The starting design, a 93-residue helical minibinder, lay against a GYD domain-containing protein from a Chloroflexota bacterium, making most of its contacts through its second and third helices. All the complexes described here were models, and the binding outcomes were predicted from them rather than measured.

Target sequence: MVRHRLHFVVALGRYNEGVQWVREMNEACRKAGCVEGRLWAIGFGNTNECVLEYEYPDIATMDSDVTKFQSTAETMAIFRRGTQVRAPEHWPWDELLVEAPLLA

Starting binder sequence: MTIEELADRLRLSPKARKVFIIMAKFAIRQIGIMYSLGASRRDRREQVRRYASDIESFLNRVSTSAAARRRIKRVIAPVRRKLRAAMFTPFSQ

Modelled complex:
């Protein structure tokens, strides 16, 4: 099992626009045959911090899905629009979690 | 030198080799996307640091001998250089 997490911050006062952006990304993912993400919002901590999490059975499936997302004009166009809703001083960062001990 | 050639120098198991190649190519694409989307040089440099650290950590987890750690040290520098090159290259499909 593999999880890809995108950490980002929605610009102050734009939280609902950030949620809508994720909904649009998930709709585009569905149309392209890509995995949809689950949005997590911070309960305690910095305002408007979010995590968008994708889950895959293995790393090859993740690679195929991400490659499809990045090669599809519609999904990339929606991803690009995220720069209009995210806080510009907090560029997104991601992490890849691999279920241990799958690589041993 | 390609990512695949670097992977061969690491002498990884077939499964670990596949993961390394996917991680490295994913990281290069992500840095190129950051550049194409207007991310600052500082943000791109920090992401290079994060990815290089994560790749090295993965390699150290799957390869524990002293010889393997020496191979990792030799390979991570070329990987970092490829990530740094991606900081200045627009993403293209």
């Amino acid at each position: 099992m593999v999880r890809h997490r995108l950490h980002f911050v929605v610009a102050l006062g734009r939280y609902n626009e950030g949620v809508q952006w994720v909904r649009e990304m998930n709709e585009a993912c569905r149309k392209a045959g890509c995995v949809e993400g689950r949005l997590w919002a911070i309960g305690f901590g910095n305002t408007n911090e979010c995590v968008l999490e994708y889950e895959y059975p293995d790393i090859a499936t993740m690679d195929s899905d991400v490659t499809k997302f990045q090669s599809t004009a519609e999904t990339m166009a929606i991803f690009r629009r995220g720069t209009q809703v995210r806080a510009p001083e907090h560029w997104p960062w991601d992490e890849l979690l691999v279920e241990a001990p799958l690589l041993a | 030198m390609t990512i695949e050639e670097l992977a061969d120098r690491l002498r990884l198991s077939p499964k670990a080799r596949k993961v390394f190649i996917i991680m490295a190519k994913f990281a290069i694409r992500q840095i190129g996307i950051m550049y194409s989307l207007g991310a600052s040089r500082r943000d791109r440099r920090e992401q290079v640091r994060r990815y290089a650290s994560d790749i090295e950590s993965f390699l150290n987890r799957v390869s524990t001998s002293a010889a393997a750690r020496r191979r990792i040290k030799r390979v991570i520098a070329p990987v970092r250089r490829k990530l740094r090159a991606a900081m200045f290259t627009p993403f293209s499909q």

The binder's helix 2 ran from target I59 and D63, past Q70, to F79, R80 and W91. Helix 3 met target W91, W93, D94 and L103, while binder F91 reached Q70 from the C-terminal loop. This design served as the first lead, and each mutant was built from and compared with the current lead.

The first mutant was I22V/M23Q/A39L/V79I. In helix 2, I22 had packed against target I59 and D63 and M23 had grazed L96; loop residue A39 had rested on target W91, and V79 had no lasting contact. The set was predicted to destabilize the complex greatly. V22 and L39 kept the same partners and Q23 settled against target L96, so the contacts did not explain the loss.

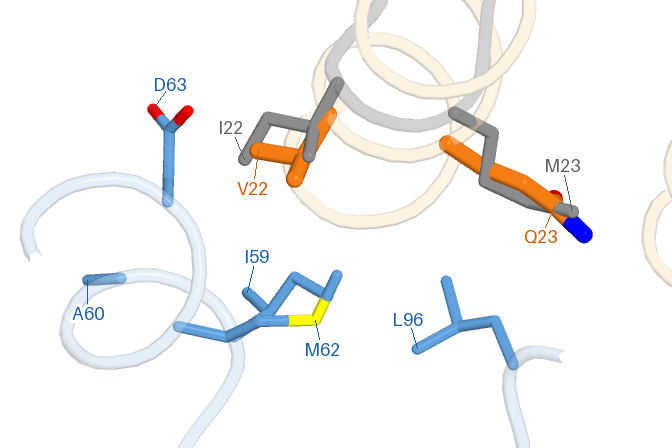
I22V and M23Q near target I59, D63 and L96, with old side chains in gray, new ones in orange and target residues in blue. These views use one predicted model apiece and draw its polar contacts as dashes; only those that persist from model to model count as bonds in the text.

L37S changed a leucine at the end of helix 2 that had packed against target F79, R80 and W91. The model predicted a less stable complex. Serine reached only W91, and was probably too small and polar to cover this largely nonpolar patch.

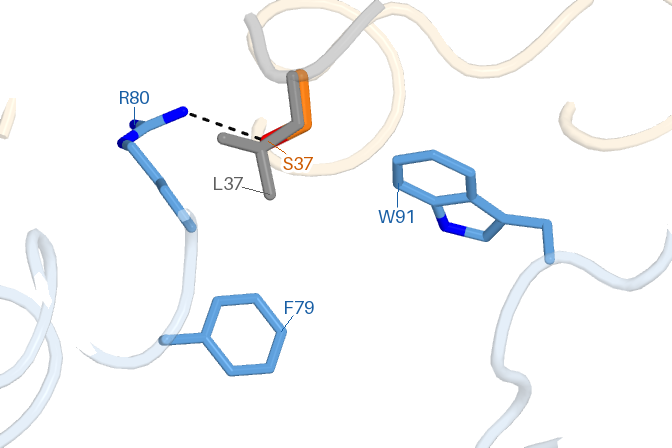
L37S beside target F79, R80 and W91.

R29I replaced a helix 2 arginine that had formed a salt bridge with target D63 and a hydrogen bond with Q70. Destabilization was predicted. Isoleucine packed against Q70 but could make neither polar interaction, and binder Q30 also lost its hydrogen bonds to target Q70 and D94. The arginine appeared to support a wider polar network.

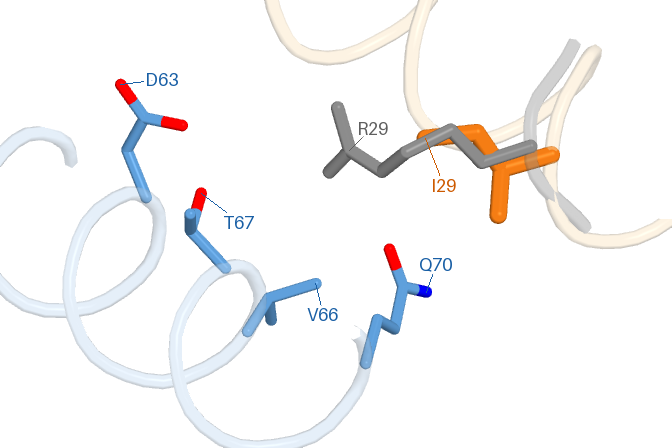
R29I among target D63, V66, T67 and Q70.

R29D/M34L/F91V altered the same arginine, along with M34, which had touched target W91, and F91, which had touched target Q70. The predicted destabilization was severe, and no reliable binding pose emerged. An aspartate facing target D63 would replace attraction with repulsion, although the other edits may have contributed.

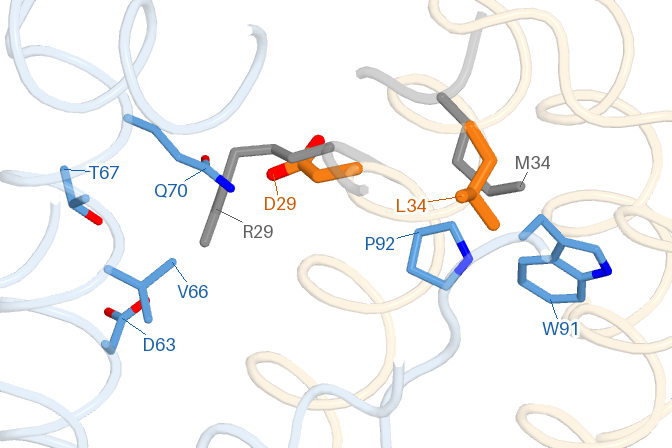
R29D and M34L with target D63, Q70, W91 and P92.

In L37H/A39T/V62F, the original residues had contacted the target's F79/R80/W91 patch, W91 and L103, respectively. The mutant was predicted to destabilize the complex. H37 and T39 retained their partners, but F62 lost target L103 and binder D43 lost W91, despite a new hydrogen bond from the S36 backbone to target R80. Either the lost packing or the added polarity could have been responsible.

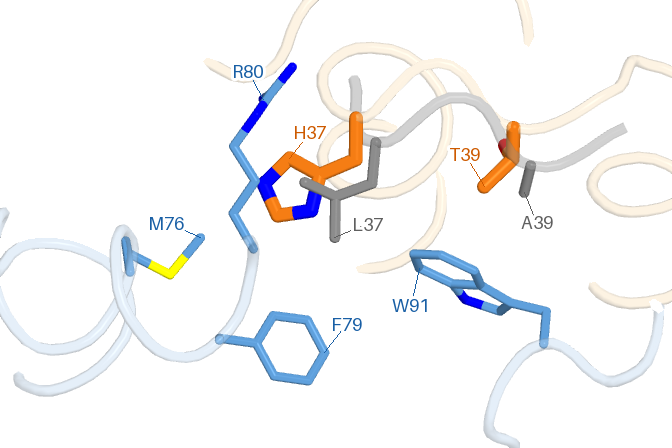
L37H and A39T near target M76, F79, R80 and W91.

L37F placed an aromatic residue where leucine had met target F79, R80 and W91. It was predicted to stabilize the complex and became the current lead. Phenylalanine kept those partners and added target M76, which binder F91 now touched as well, while the S36 backbone hydrogen-bonded to target R80. The broad nonpolar ring probably filled the patch more completely.

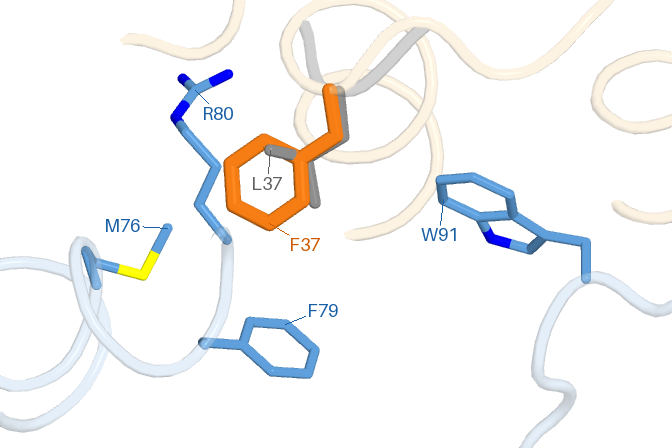
L37F with target M76, F79, R80 and W91.

M1P/K15A/Q47N changed two residues without steady target contacts and a helix 3 glutamine that, in the current lead, hydrogen-bonded to target D94. The complex was predicted to gain stability, and all three edits were carried forward. N47 bonded instead to the backbone of target P92. Binder Y51 gained a bond to the D94 backbone, and Q30 and K18 packed against target D94 and I59, respectively. The shorter amide may have allowed a closer fit, but it was not tested alone.

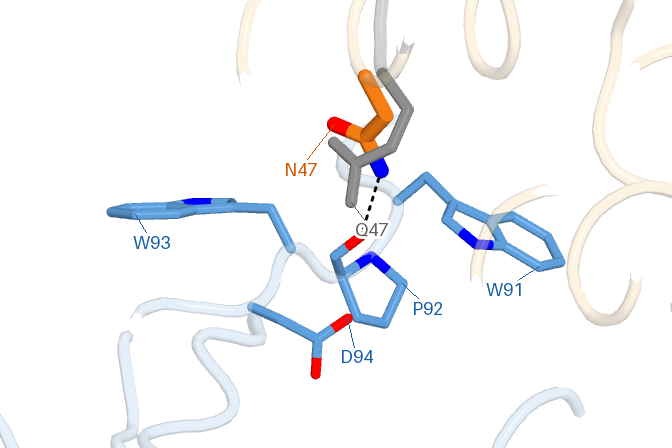
Q47N beside target W91, P92, W93 and D94.

F26L altered the middle of helix 2, where phenylalanine had packed among target H4, V66, D94 and L96. A large loss of stability was predicted. Leucine only brushed target H4, M62, V66 and Q70, and the bond from binder S36 to R80 disappeared. This site evidently needed the reach and flat face of the ring more than hydrophobicity alone.

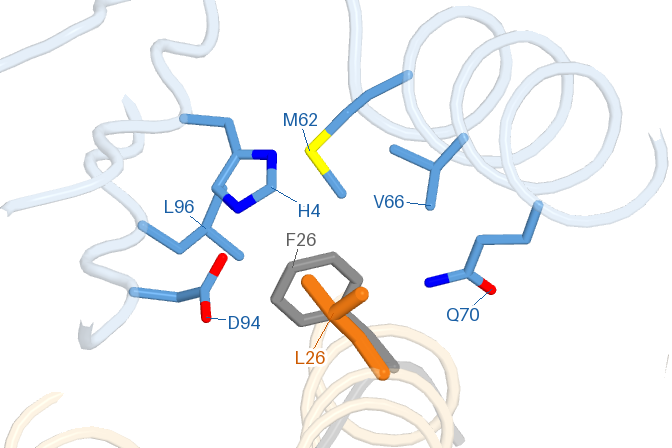
F26L among target H4, M62, V66, Q70, D94 and L96.

M34I/N47F/F91S/Q93Y changed binder residues that had contacted target W91, the P92 backbone, Q70 and M76, and S71, in that order. It was predicted to destabilize the complex sharply, and the binder could not be placed with confidence. Losing the amide at 47 or the ring at 91 could have mattered, but the edits were inseparable.

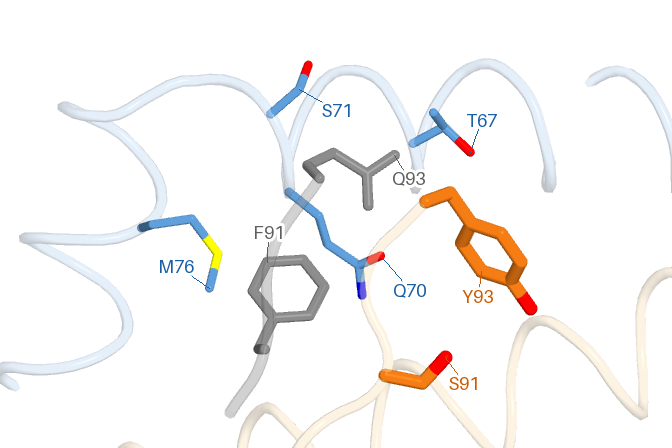
Q93Y and F91S, laid onto the earlier design's pose, near target T67, Q70, S71 and M76.

I33V/A39V/D43W came next. I33 had packed against target Q70 and M76, and both A39 and D43 against W91. The complex was predicted to be far less stable. V33 shifted to target F79 and V39 to P92, while W43 stayed on W91 and added a backbone hydrogen bond. Binder F26 and Q30 lost their packing on target D94, suggesting that the changes in bulk had shifted helix 2.

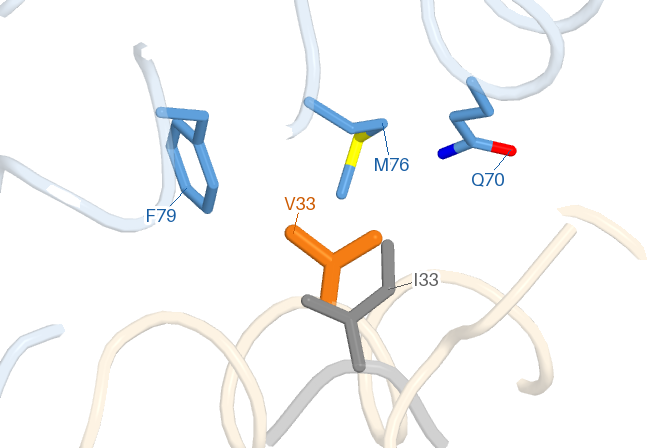
I33V with target Q70, M76 and F79.

S36L/A39L/Y51W/F91I involved the binder's backbone bond to target R80, its A39 contact with W91, the Y51 hydrogen bonds to D94, and the F91 packing on Q70 and M76. Strong destabilization was predicted, with no dependable pose. Tryptophan lacks the tyrosine hydroxyl and might have disrupted bonding to D94, though this was only one candidate cause.

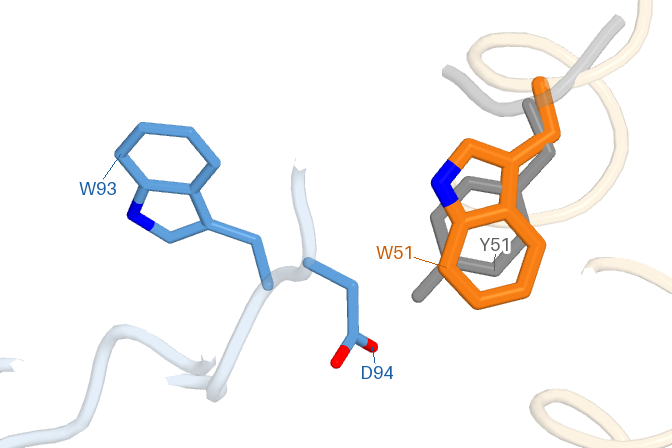
Y51W beside target W93 and D94.

In I22N/G38E/D43Y/Q93A, I22 had touched target I59 and D63, D43 had touched W91, and Q93 had touched S71; G38 had no steady partner. The edits were predicted to destabilize the complex markedly. The replacements kept those contacts, but binder N47 and Y51 lost their bonds to the target backbone. Those losses, or a polar asparagine against I59, may have been costly.

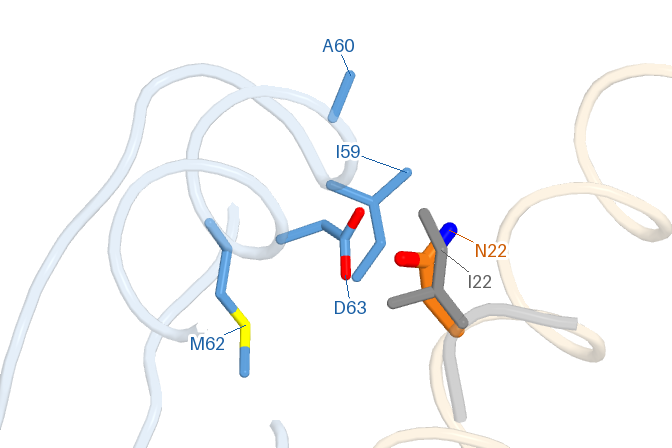
I22N near target I59, A60, M62 and D63.

E4D/K18Q/S40P/R41K changed K18, which had packed against target I59, and three residues without lasting contacts. Predicted to stabilize the complex, this mutant became the current lead. Q18 remained on I59, and P40 added packing on target W91. Proline can sit well against an aromatic ring and may have stiffened the loop, although its contribution was not isolated.

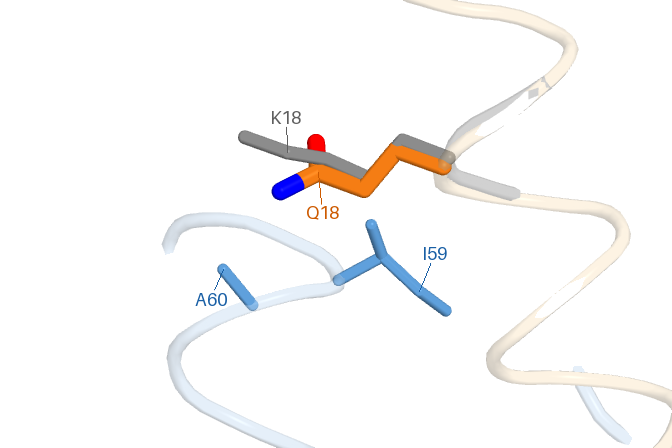
K18Q beside target I59 and A60.

V19A/V48A/R61K changed a valine that now just grazed target I59 and two helix 3 residues without steady contacts. Predicted stability was essentially unchanged, and the current lead was retained. A19 still grazed I59, and binder M23 now packed against it, consistent with a tolerant interface edge.

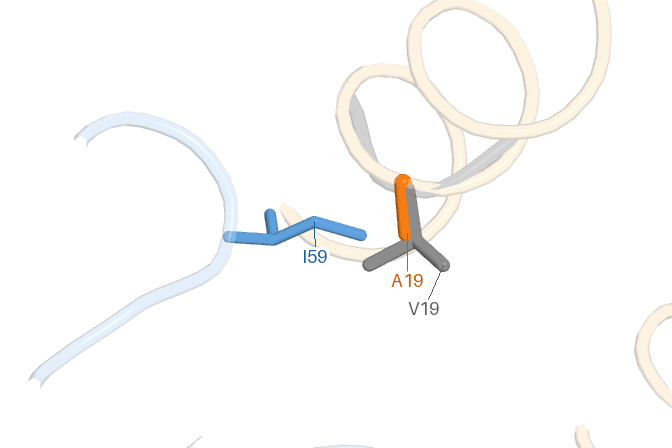
V19A next to target I59.

A16Q/A85V/F88N altered positions in helices 2 and 4 that had no persistent target contacts. It too left predicted stability about the same and was not adopted. The new side chains also stayed clear of the target, which probably explained the lack of effect.

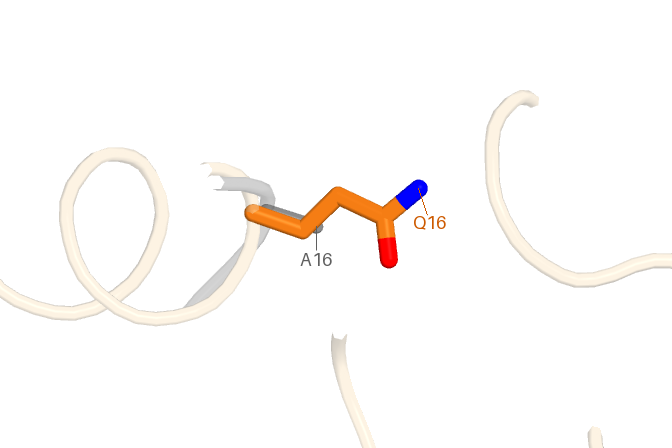
A16Q, with no target residue close enough to be drawn.

P40V/R50M/Q93L replaced residues that had packed against target W91, W93 and S71, respectively. The prediction was a much less stable complex. M50 added target W91 and L93 added A73 and M76, but V40 lost W91. Binder F37 also lost target M76, S36 its bond to R80, and Q30 its packing on D94. The new nonpolar contacts apparently failed to compensate for these losses.

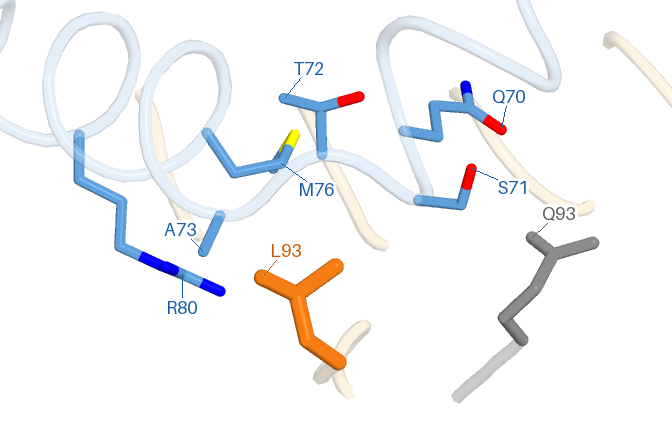
Q93L, with the old binder laid onto the new pose, near target S71, A73 and M76.

I22P/R29F/S36E changed three helix 2 residues that had engaged target I59 and D63, D63 and Q70, and R80, respectively. It was predicted to destabilize the complex heavily and yielded no trustworthy pose. Proline could have distorted the helix, and phenylalanine could not preserve the salt bridge.

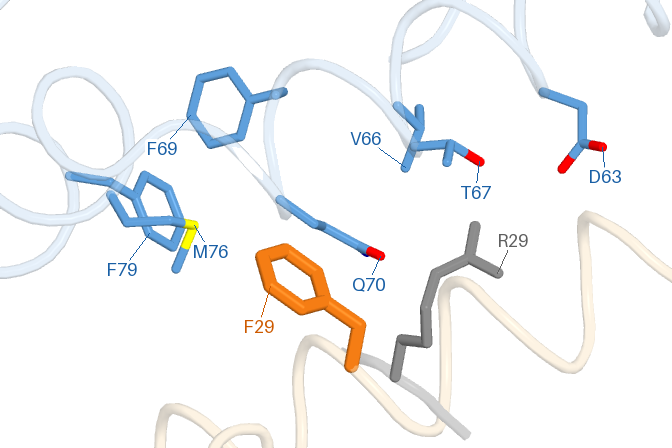
R29F among target D63, V66, T67 and Q70.

F26L/Y51N/F91Y changed the ring lodged among target H4, V66, D94 and L96, the tyrosine bonded to D94, and the ring resting on Q70 and M76. A major loss of stability was predicted, and the pose was uncertain. F26L had been damaging alone, so the result revealed little about the other edits.

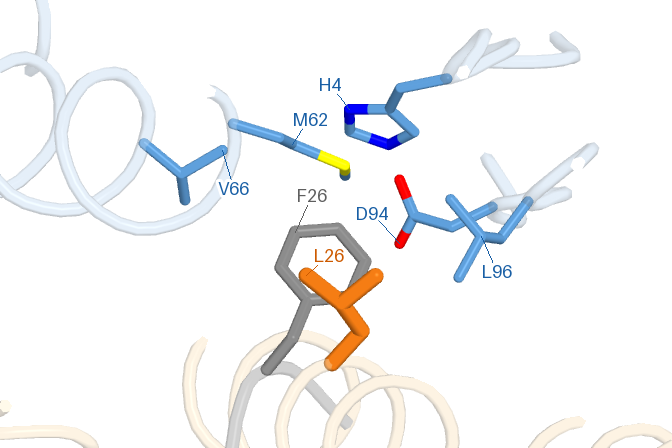
F26L with target H4, M62, V66, D94 and L96.

The best design overall combined M1P/E4D/K15A/K18Q/L37F/S40P/R41K/Q47N. Its modeled interface was confident, and its complex was predicted to be far more stable than the starting one.

Final binder sequence: PTIDELADRLRLSPAARQVFIIMAKFAIRQIGIMYSFGAPKRDRRENVRRYASDIESFLNRVSTSAAARRRIKRVIAPVRRKLRAAMFTPFSQ

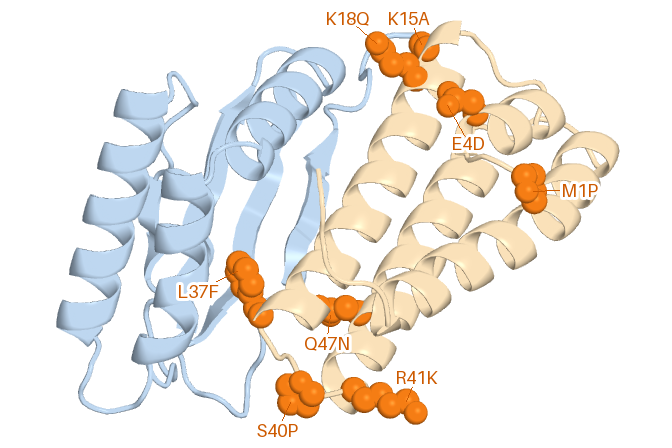
The whole final complex, with the target in pale blue, the binder in pale orange and side chains that differ from the start as orange spheres.

The predictions most clearly favored three features of binder helix 2: phenylalanine at 26 against target H4, V66, D94 and L96; arginine at 29 pairing with target D63 and Q70; and phenylalanine at 37 covering target M76, F79, R80 and W91. With less direct evidence, they favored nonpolar packing from binder I22, I33, M34 and F91, compact A39 and P40 against target W91, and hydrogen bonds from binder Q30, N47 and Y51 to target Q70, P92 and D94. They disfavored shrinking either helix 2 ring or removing the positive charge at 29, and mutants with added bulk at binder positions 39 or 43 consistently fared worse, though always alongside other edits.